# A minibinder against a bacterial KTSC domain-containing protein

Target sequence: MRFEDVYFSKEDRYSIGLETDSGRYYISIPVSNGLVDYEEYYAIDTEQYKLFLGNKSAAIPFVEACRRHEHDDLLIQKPGTNRGTPV

Starting binder, 90 residues: QKKPNRLRFKEGGYEFIVEAEEPIPSKIGLLSILFIAFIEFYEKNKSVDGFTEETKEEIFKKYLPKVSEEDKKLLKKVLEQFIEQGKKLQ

Predicted complex (target, then binder):
């Protein structure tokens, strides 16, 4: 898997991009478990990708839902033990 | 250049940045254990010079005895990056 960011929001702490091996679009958020800082990647469809790139504020409800673990079914990579929390 | 997965490991004043070409979020628990095992080794020895293949296998036997061979391959790649960054601390 190769995640390639197209857009990064410093203020709202998320990225939008393309996983280039599969062609899947994503939103990613930074997480930490206190020992390791990394990214969690949530699959989005083409309409979401176009919408969020064209209107950055439209992404915020989706990003916040990801932070509440309401989109875990969209995780491109399943979490394991010691999963990080949003930072 | 490719944009690898980047992980930032932090503990006890140590900060290591690891770049992997494969996704590893499902392995964060294993990587956390490996990081703590590395820090314990480094704190005891104040050097990475003793990281022989025998020592690496002892670490896996002690801290990660049930890890799959596939996961062990990933963890060894990360361990080498910890060792390289540990050299910079000496």

The site on this KTSC domain-containing protein centred on a strand carrying Val36, Asp37 and Tyr38. The binder's first strand formed backbone hydrogen bonds with target Leu35 and Asp37, while its first helix lay across Tyr38 and loop residues Asn33, Leu35, Gln77 and Thr81 of the target. All structures were computer models, and all binding effects were predicted from them rather than measured.

Each mutant was made from, and compared with, the running best, initially the starting binder.

## The first strand and helix

With Leu7→His + Ile28→Leu in place, predicted binding was far weaker than for the running best. Binder Leu7, on the strand, had rested against target Val36 and Tyr38, and Ile28, on the helix, had also met Tyr38. The mutant could not be placed reliably on the target. A polar histidine may have suited this hydrophobic patch poorly, but its effect could not be separated from that of the differently branched leucine.

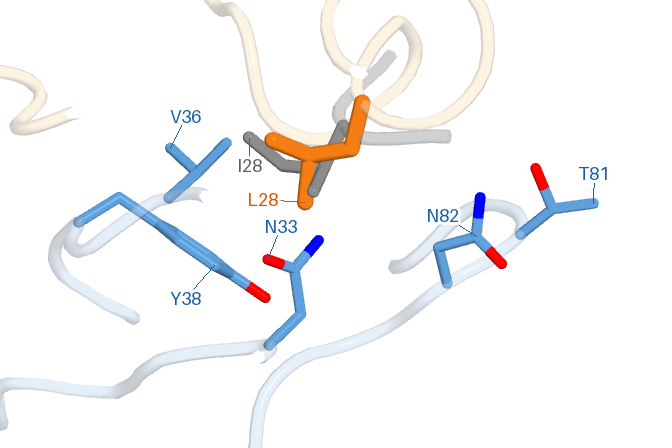
Ile28→Leu, with the old side chain gray, the new one orange, and target residues including Val36 and Tyr38 blue. Dashes in these pictures mark polar contacts in a single prediction; only those that persist from model to model count as bonds in the text.

Lys2→Arg + Ile36→Lys made computed binding essentially no different. Binder position 2, in the N-terminal loop, made no lasting contact with either side chain. On the helix, Lys36 leaned on target Leu35 as isoleucine had, presumably using its long hydrocarbon stem.

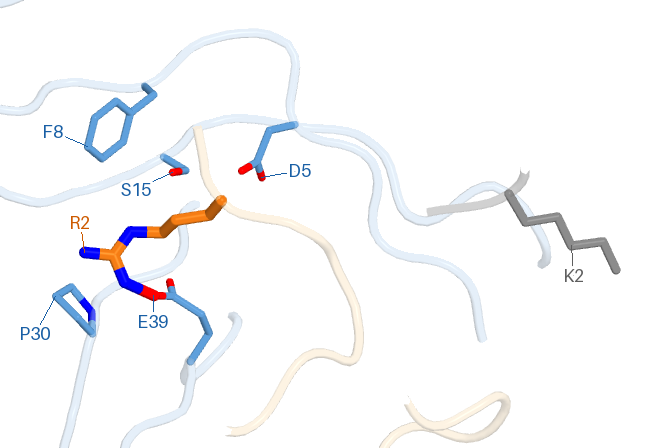
Lys2→Arg near target Asp5, Phe8 and Glu39, with the old binder overlaid on the new pose.

The Glu21→Asp + Ile39→Met mutant was predicted to bind about as strongly as the running best. Neither binder position, in a loop and the first helix respectively, had engaged the target consistently. Asp21 now grazed target Met1, Met39 stayed uninvolved, and binder Lys10 settled against target Asp37, with no evident benefit.

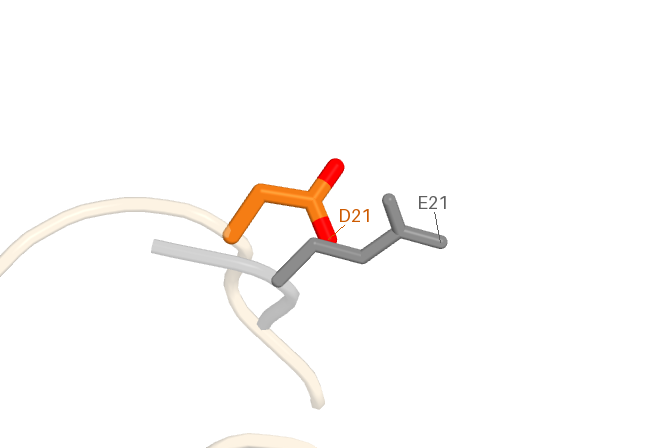
Glu21→Asp, with no target residue near enough to be drawn.

Once Ile28→Ala + Gly29→Phe was in the sequence, expected affinity was lower. In the binder helix, Ile28 had covered target Tyr38, and Gly29 had bonded backbone to backbone with target Thr81. No dependable pose emerged for the mutant. Alanine may have given up hydrophobic contact, phenylalanine may have crowded the target loop, or both.

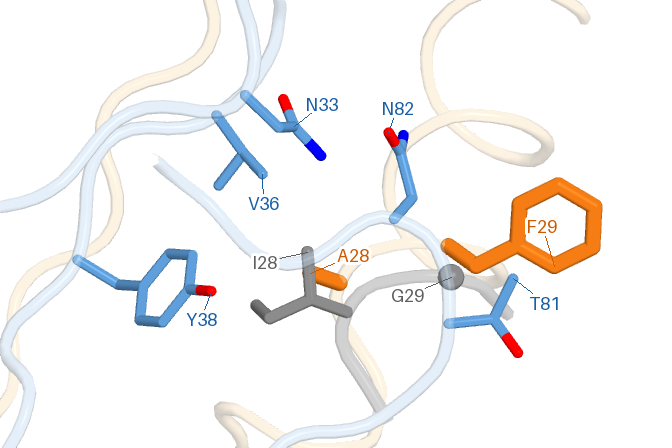
Ile28→Ala + Gly29→Phe beside target Val36, Tyr38, Thr81 and Asn82.

With Ser32→Glu in place, modelled binding was weaker. This serine in the binder helix had hydrogen-bonded to target Asn33. The mutant's placement was uncertain, but a longer, charged side chain plausibly fitted badly where a small hydroxyl had served.

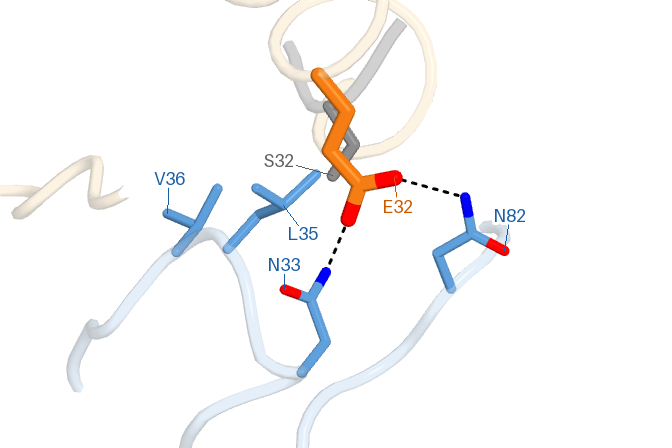
Ser32→Glu among target Asn33, Leu35, Val36 and Asn82.

Phe35→Ser made predicted binding far weaker. The binder's aromatic ring had reached from the helix to target Leu35, and without it no convincing complex was found. Small, polar serine probably removed hydrophobic support from the interface or from the binder's own fold. The starting binder remained the running best.

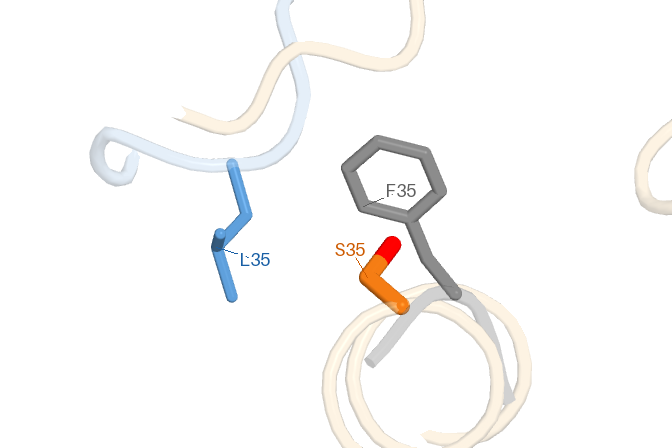
Binder Phe35→Ser opposite target Leu35.

## The start of the helix and the N-terminal loop

The Pro25→Asn + Leu74→Ile mutant was predicted to bind far more strongly, and it became the running best. At the start of the binder helix, Asn25 kept proline's contacts with target Tyr38 and Gln77. It also hydrogen-bonded to the backbone of target Glu39 and, through its own backbone, to Gln77. Proline has neither a polar side chain nor a backbone NH to offer.

Elsewhere, binder Arg8 gained a salt bridge to target Asp37, binder Lys10 leaned on that aspartate, and binder Glu21 formed a backbone bond with target Met1. Position 74, in the binder's third helix, stayed out of the interface, so Asn25 was the likelier cause, although it was not tested alone.

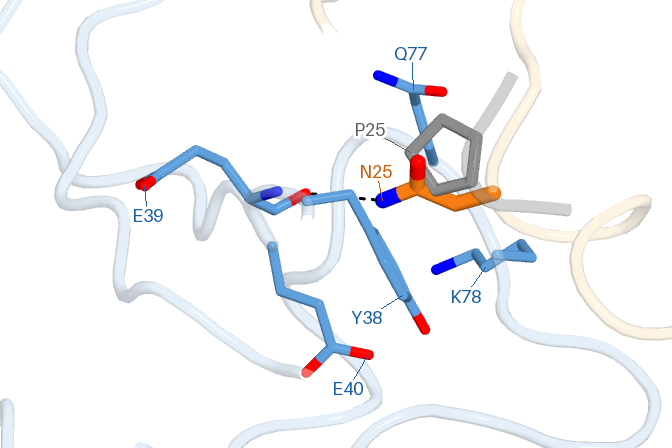
Pro25→Asn with target Tyr38, Glu39 and Gln77.

Once Lys2→Leu was added, computed affinity was higher, and this mutation too was carried forward. In the running best, binder Lys2 had come to lie against target Arg2 and Glu4, with a backbone bond to the latter. Leucine lay against target Asp37 and Tyr38 instead. Binder Gln1 now reached target Phe8, and binder Pro4 met target Phe3 and Asp5. A nonpolar side chain beside the tyrosine apparently helped reseat the whole loop.

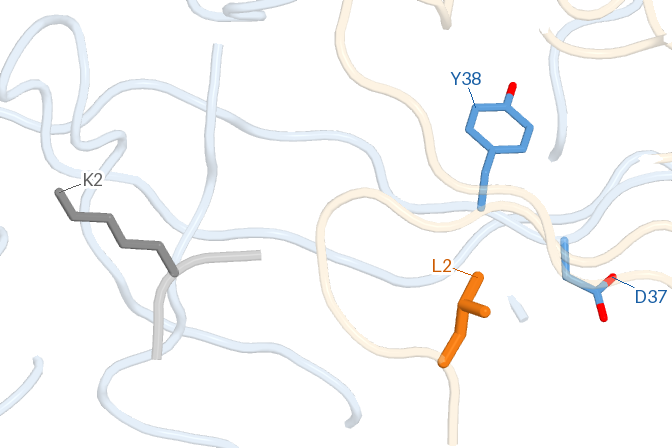
Lys2→Leu beside target Asp37 and Tyr38, with the old binder overlaid on the new pose.

With Gln1→Asn + Leu75→Ile in place, predicted binding was weaker than for the running best. The shorter amide at the binder's N-terminus still touched target Phe8, and binder position 75, in the third helix, had no regular contact before or after. The contacts did not explain the loss.

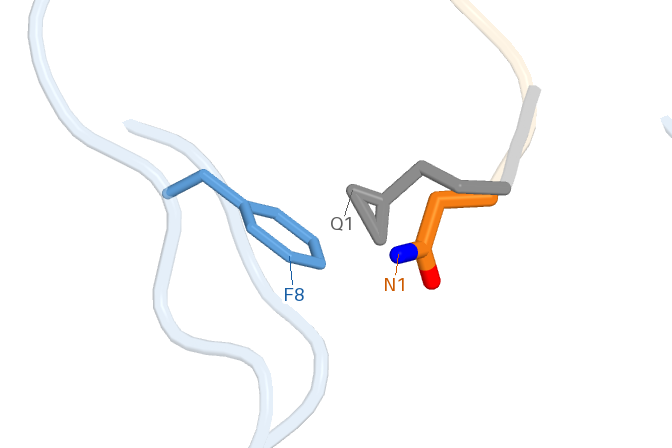
Gln1→Asn next to target Phe8.

Glu11→Gly + Ile24→Val left modelled binding about the same. On the binder strand, glycine only brushed target Leu35, where glutamate had rested, while binder Phe35 gained contact with that leucine and may have compensated. Val24, in the loop before the helix, kept the backbone hydrogen bond to target Gln77. Neither mutation was retained.

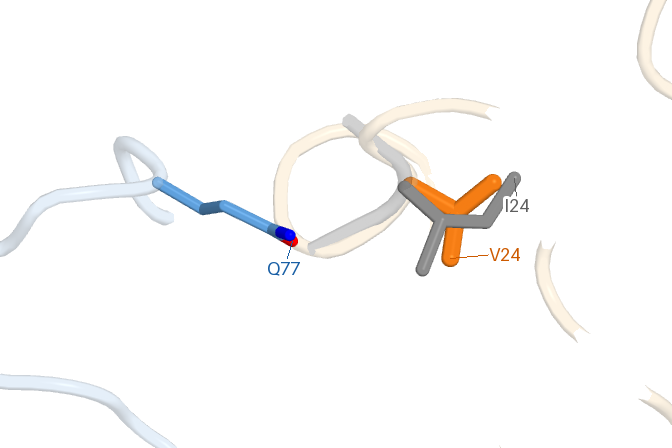
Ile24→Val next to target Gln77.

The Asn25→Lys mutant was predicted to bind far less strongly than the running best. Lysine still met target Tyr38 and Gln77 and bonded to the Glu39 backbone, but its bond to Gln77 came from the side chain instead of the backbone. The binder's N-terminal loop also changed partners: Pro4 lost target Asp5, and Asn5 lost target Arg2 and Tyr41, although Gln1 gained bonds to target Asp5 and Ser15. The long, charged side chain seemed to disturb an arrangement that compact asparagine allowed.

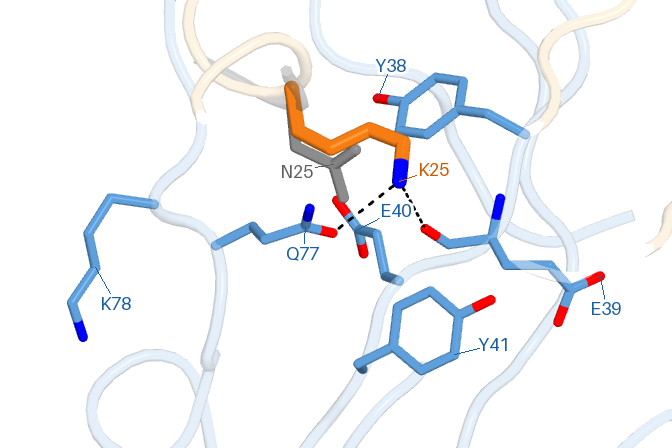
Asn25→Lys among target Tyr38, Glu39, Tyr41 and Gln77.

## The strand pairing and its neighbours

Once Gln1→Asn + Arg8→Leu was in the sequence, expected affinity was lower. Binder Asn1 stayed on target Phe8. Leu8 preserved the strand's backbone bond and contact with target Asp37 but could not form arginine's salt bridge. Binder Leu2 also lost target Tyr38, and binder Asn5 lost target Arg2. Either mutation could have been responsible, though Gln1→Asn had accompanied a predicted loss before.

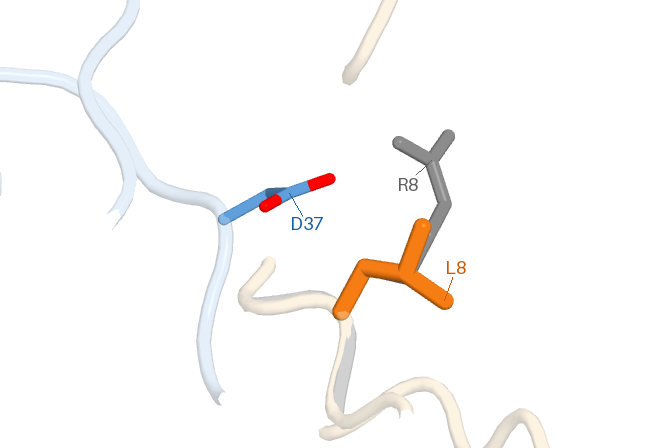
Arg8→Leu opposite target Asp37.

With Lys10→Glu + Asn25→Ser in place, computed binding was far weaker. Binder Glu10 kept the backbone bond to target Leu35 but replaced a salt bridge to target Asp37 with a close approach of negative charges. Ser25 still touched target Tyr38 and bonded to Gln77, now through its side chain, but no longer reached the Glu39 backbone. Binder Ile24 and Ser26 lost their backbone bonds to target Gln77 and Lys78. Repulsion and lost hydrogen bonding could each have contributed.

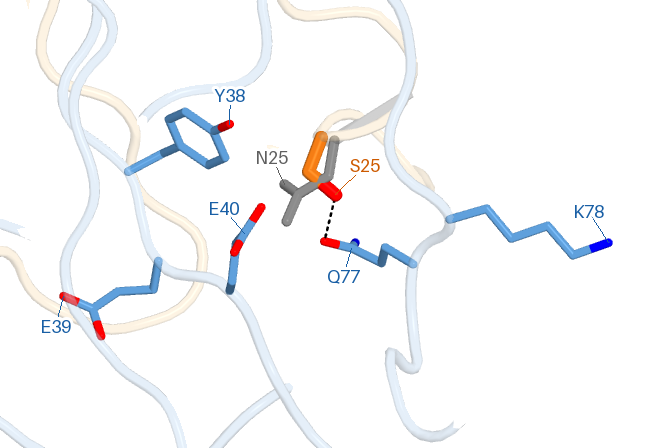
Asn25→Ser with target Tyr38, Glu39, Gln77 and Lys78.

Gln1→Tyr + Leu2→Phe made predicted binding far weaker. Binder Tyr1 left target Phe8, and Phe2 lay against target Glu4 instead of Asp37 and Tyr38. Binder Pro4 lost target Phe3 and Asp5, while binder Asn5 traded target Arg2 for a bond to Gln77. Together, the aromatic rings were probably too bulky for the loop's former seat.

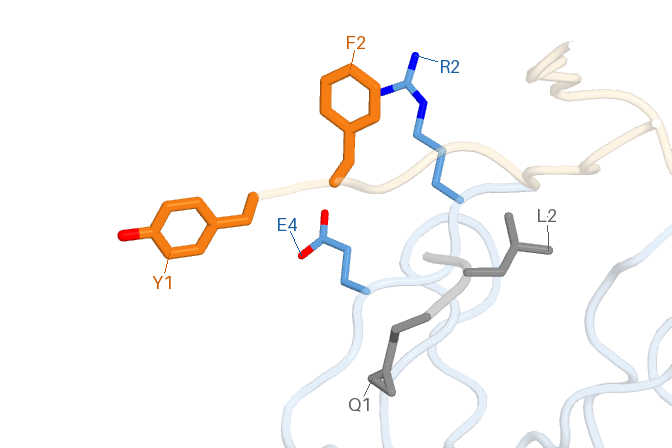
Gln1→Tyr + Leu2→Phe near target Arg2 and Glu4, with the old binder overlaid on the new pose.

The single Arg8→Leu mutant was predicted to bind about as strongly as the running best, and it was not carried forward. The salt bridge and side-chain contact with target Asp37 disappeared, but the backbone bond survived. The charge at binder position 8 therefore appeared dispensable, which pointed to Gln1→Asn as the likelier source of the loss when the two were combined.

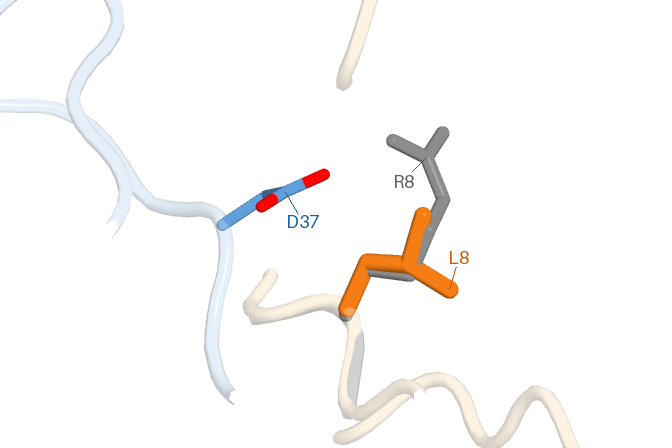
Arg8→Leu beside target Asp37.

## The flanks of the interface

Once Pro4→Ala + Asn5→Gln was in the binder's N-terminal loop, modelled affinity was lower. Alanine gave up proline's contacts with target Phe3 and Asp5. Asn5 had touched target Arg2 and Phe3 and hydrogen-bonded to Phe3 and Tyr41; the longer glutamine instead leaned on Tyr41 and bonded to Gln77. Binder Gln1 and Leu2 also lost target Phe8 and Tyr38, respectively. The loop may have needed proline's rigidity, asparagine's shorter reach, or both.

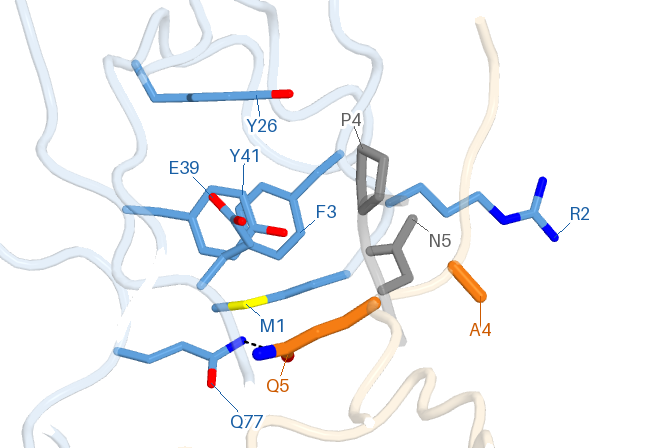
Pro4→Ala + Asn5→Gln among target Arg2, Phe3, Tyr41 and Gln77.

With Pro4→Lys + Ile24→Ser in place, predicted binding was far weaker. Binder Lys4 only skimmed target Phe3 and missed Asp5, while Ser24 kept a marginal contact with target Gln77 in place of the backbone bond. Binder Leu2 lost target Tyr38, and binder Asn5 lost target Arg2 and its bond to Phe3. Replacing these conformationally restricted residues with flexible, polar ones may have loosened both loops, though their shares were not separated.

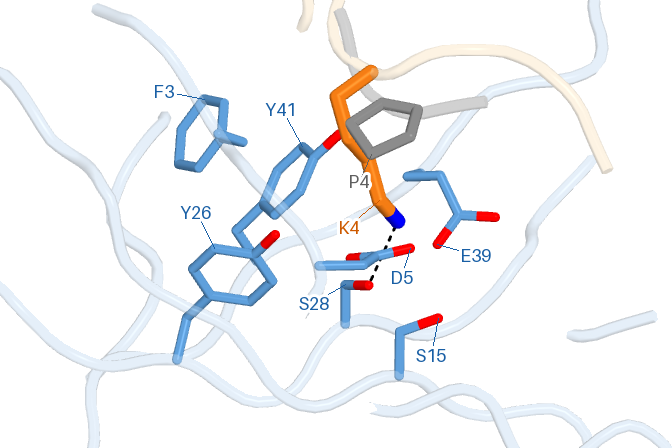
Pro4→Lys near target Phe3, Asp5, Glu39 and Tyr41.

Gly29→Ser + Ile36→Phe made computed binding far weaker. On the binder helix, Ser29 exchanged glycine's backbone-to-backbone bond with target Thr81 for side-chain bonds to Thr81 and Asn82. Phe36 kept contact with target Leu35, joined by binder Phe35. However, binder Ser32 lost its bond to target Asn33, and binder Leu2 lost target Tyr38. Added bulk at either position may have shifted the helix enough to outweigh the new contacts.

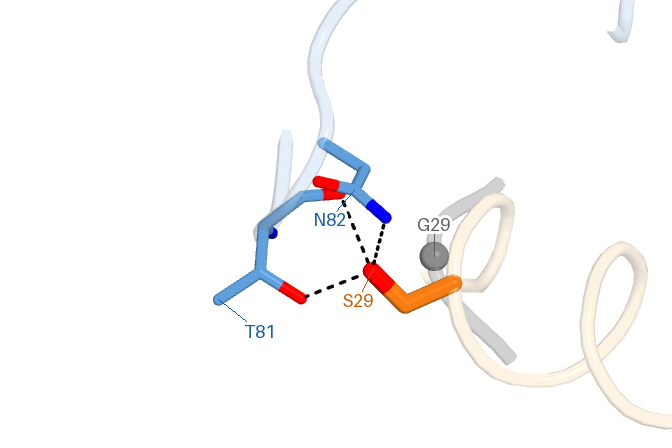
Gly29→Ser beside target Thr81 and Asn82.

## The whole interface

The best design overall carried Lys2→Leu + Pro25→Asn + Leu74→Ile and was predicted to bind far more strongly than the starting binder, with a confidently modelled interface.

Final binder: QLKPNRLRFKEGGYEFIVEAEEPINSKIGLLSILFIAFIEFYEKNKSVDGFTEETKEEIFKKYLPKVSEEDKKILKKVLEQFIEQGKKLQ

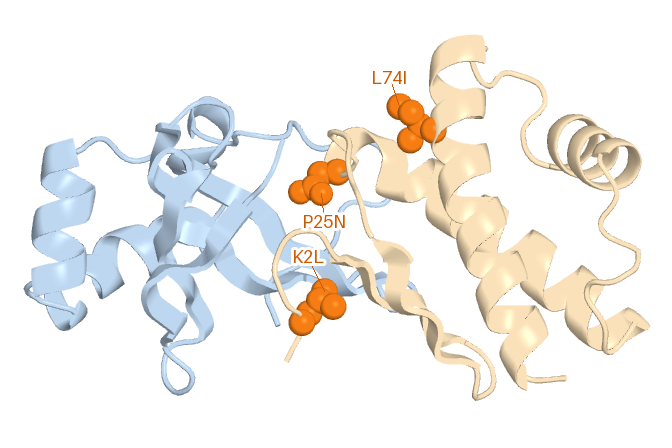
The final complex, with the target pale blue, the binder pale orange, and the side chains that differ from the start as orange spheres.

The predictions favored a binder strand paired through the backbones of positions 8 and 10 with target Asp37 and Leu35. Around it they favored hydrophobic cover for target Val36 and Tyr38, supplied by binder Leu2, Leu7, Phe9 and Ile28. At the start of the helix, the preferred residue was a compact, neutral Asn25, bridging target Glu39 and Gln77. Farther along, the best design kept small side chains, Gly29 and Ser32, facing target Thr81 and Asn33, and a large nonpolar one at binder position 35. Its N-terminal loop kept Gln1, Pro4 and Asn5 against the target surface around Phe3 and Phe8.

The predictions tolerated the substitutions tried at binder positions 11, 21 and 39, as well as leucine alone at 8. They argued directly against lysine at 25, glutamate at 32 and serine at 35. Less directly, through paired mutations, they disfavored histidine at 7, a negative charge at 10 beside target Asp37, added bulk at 29, aromatic rings at 1 and 2, shortening Gln1 and replacing Pro4.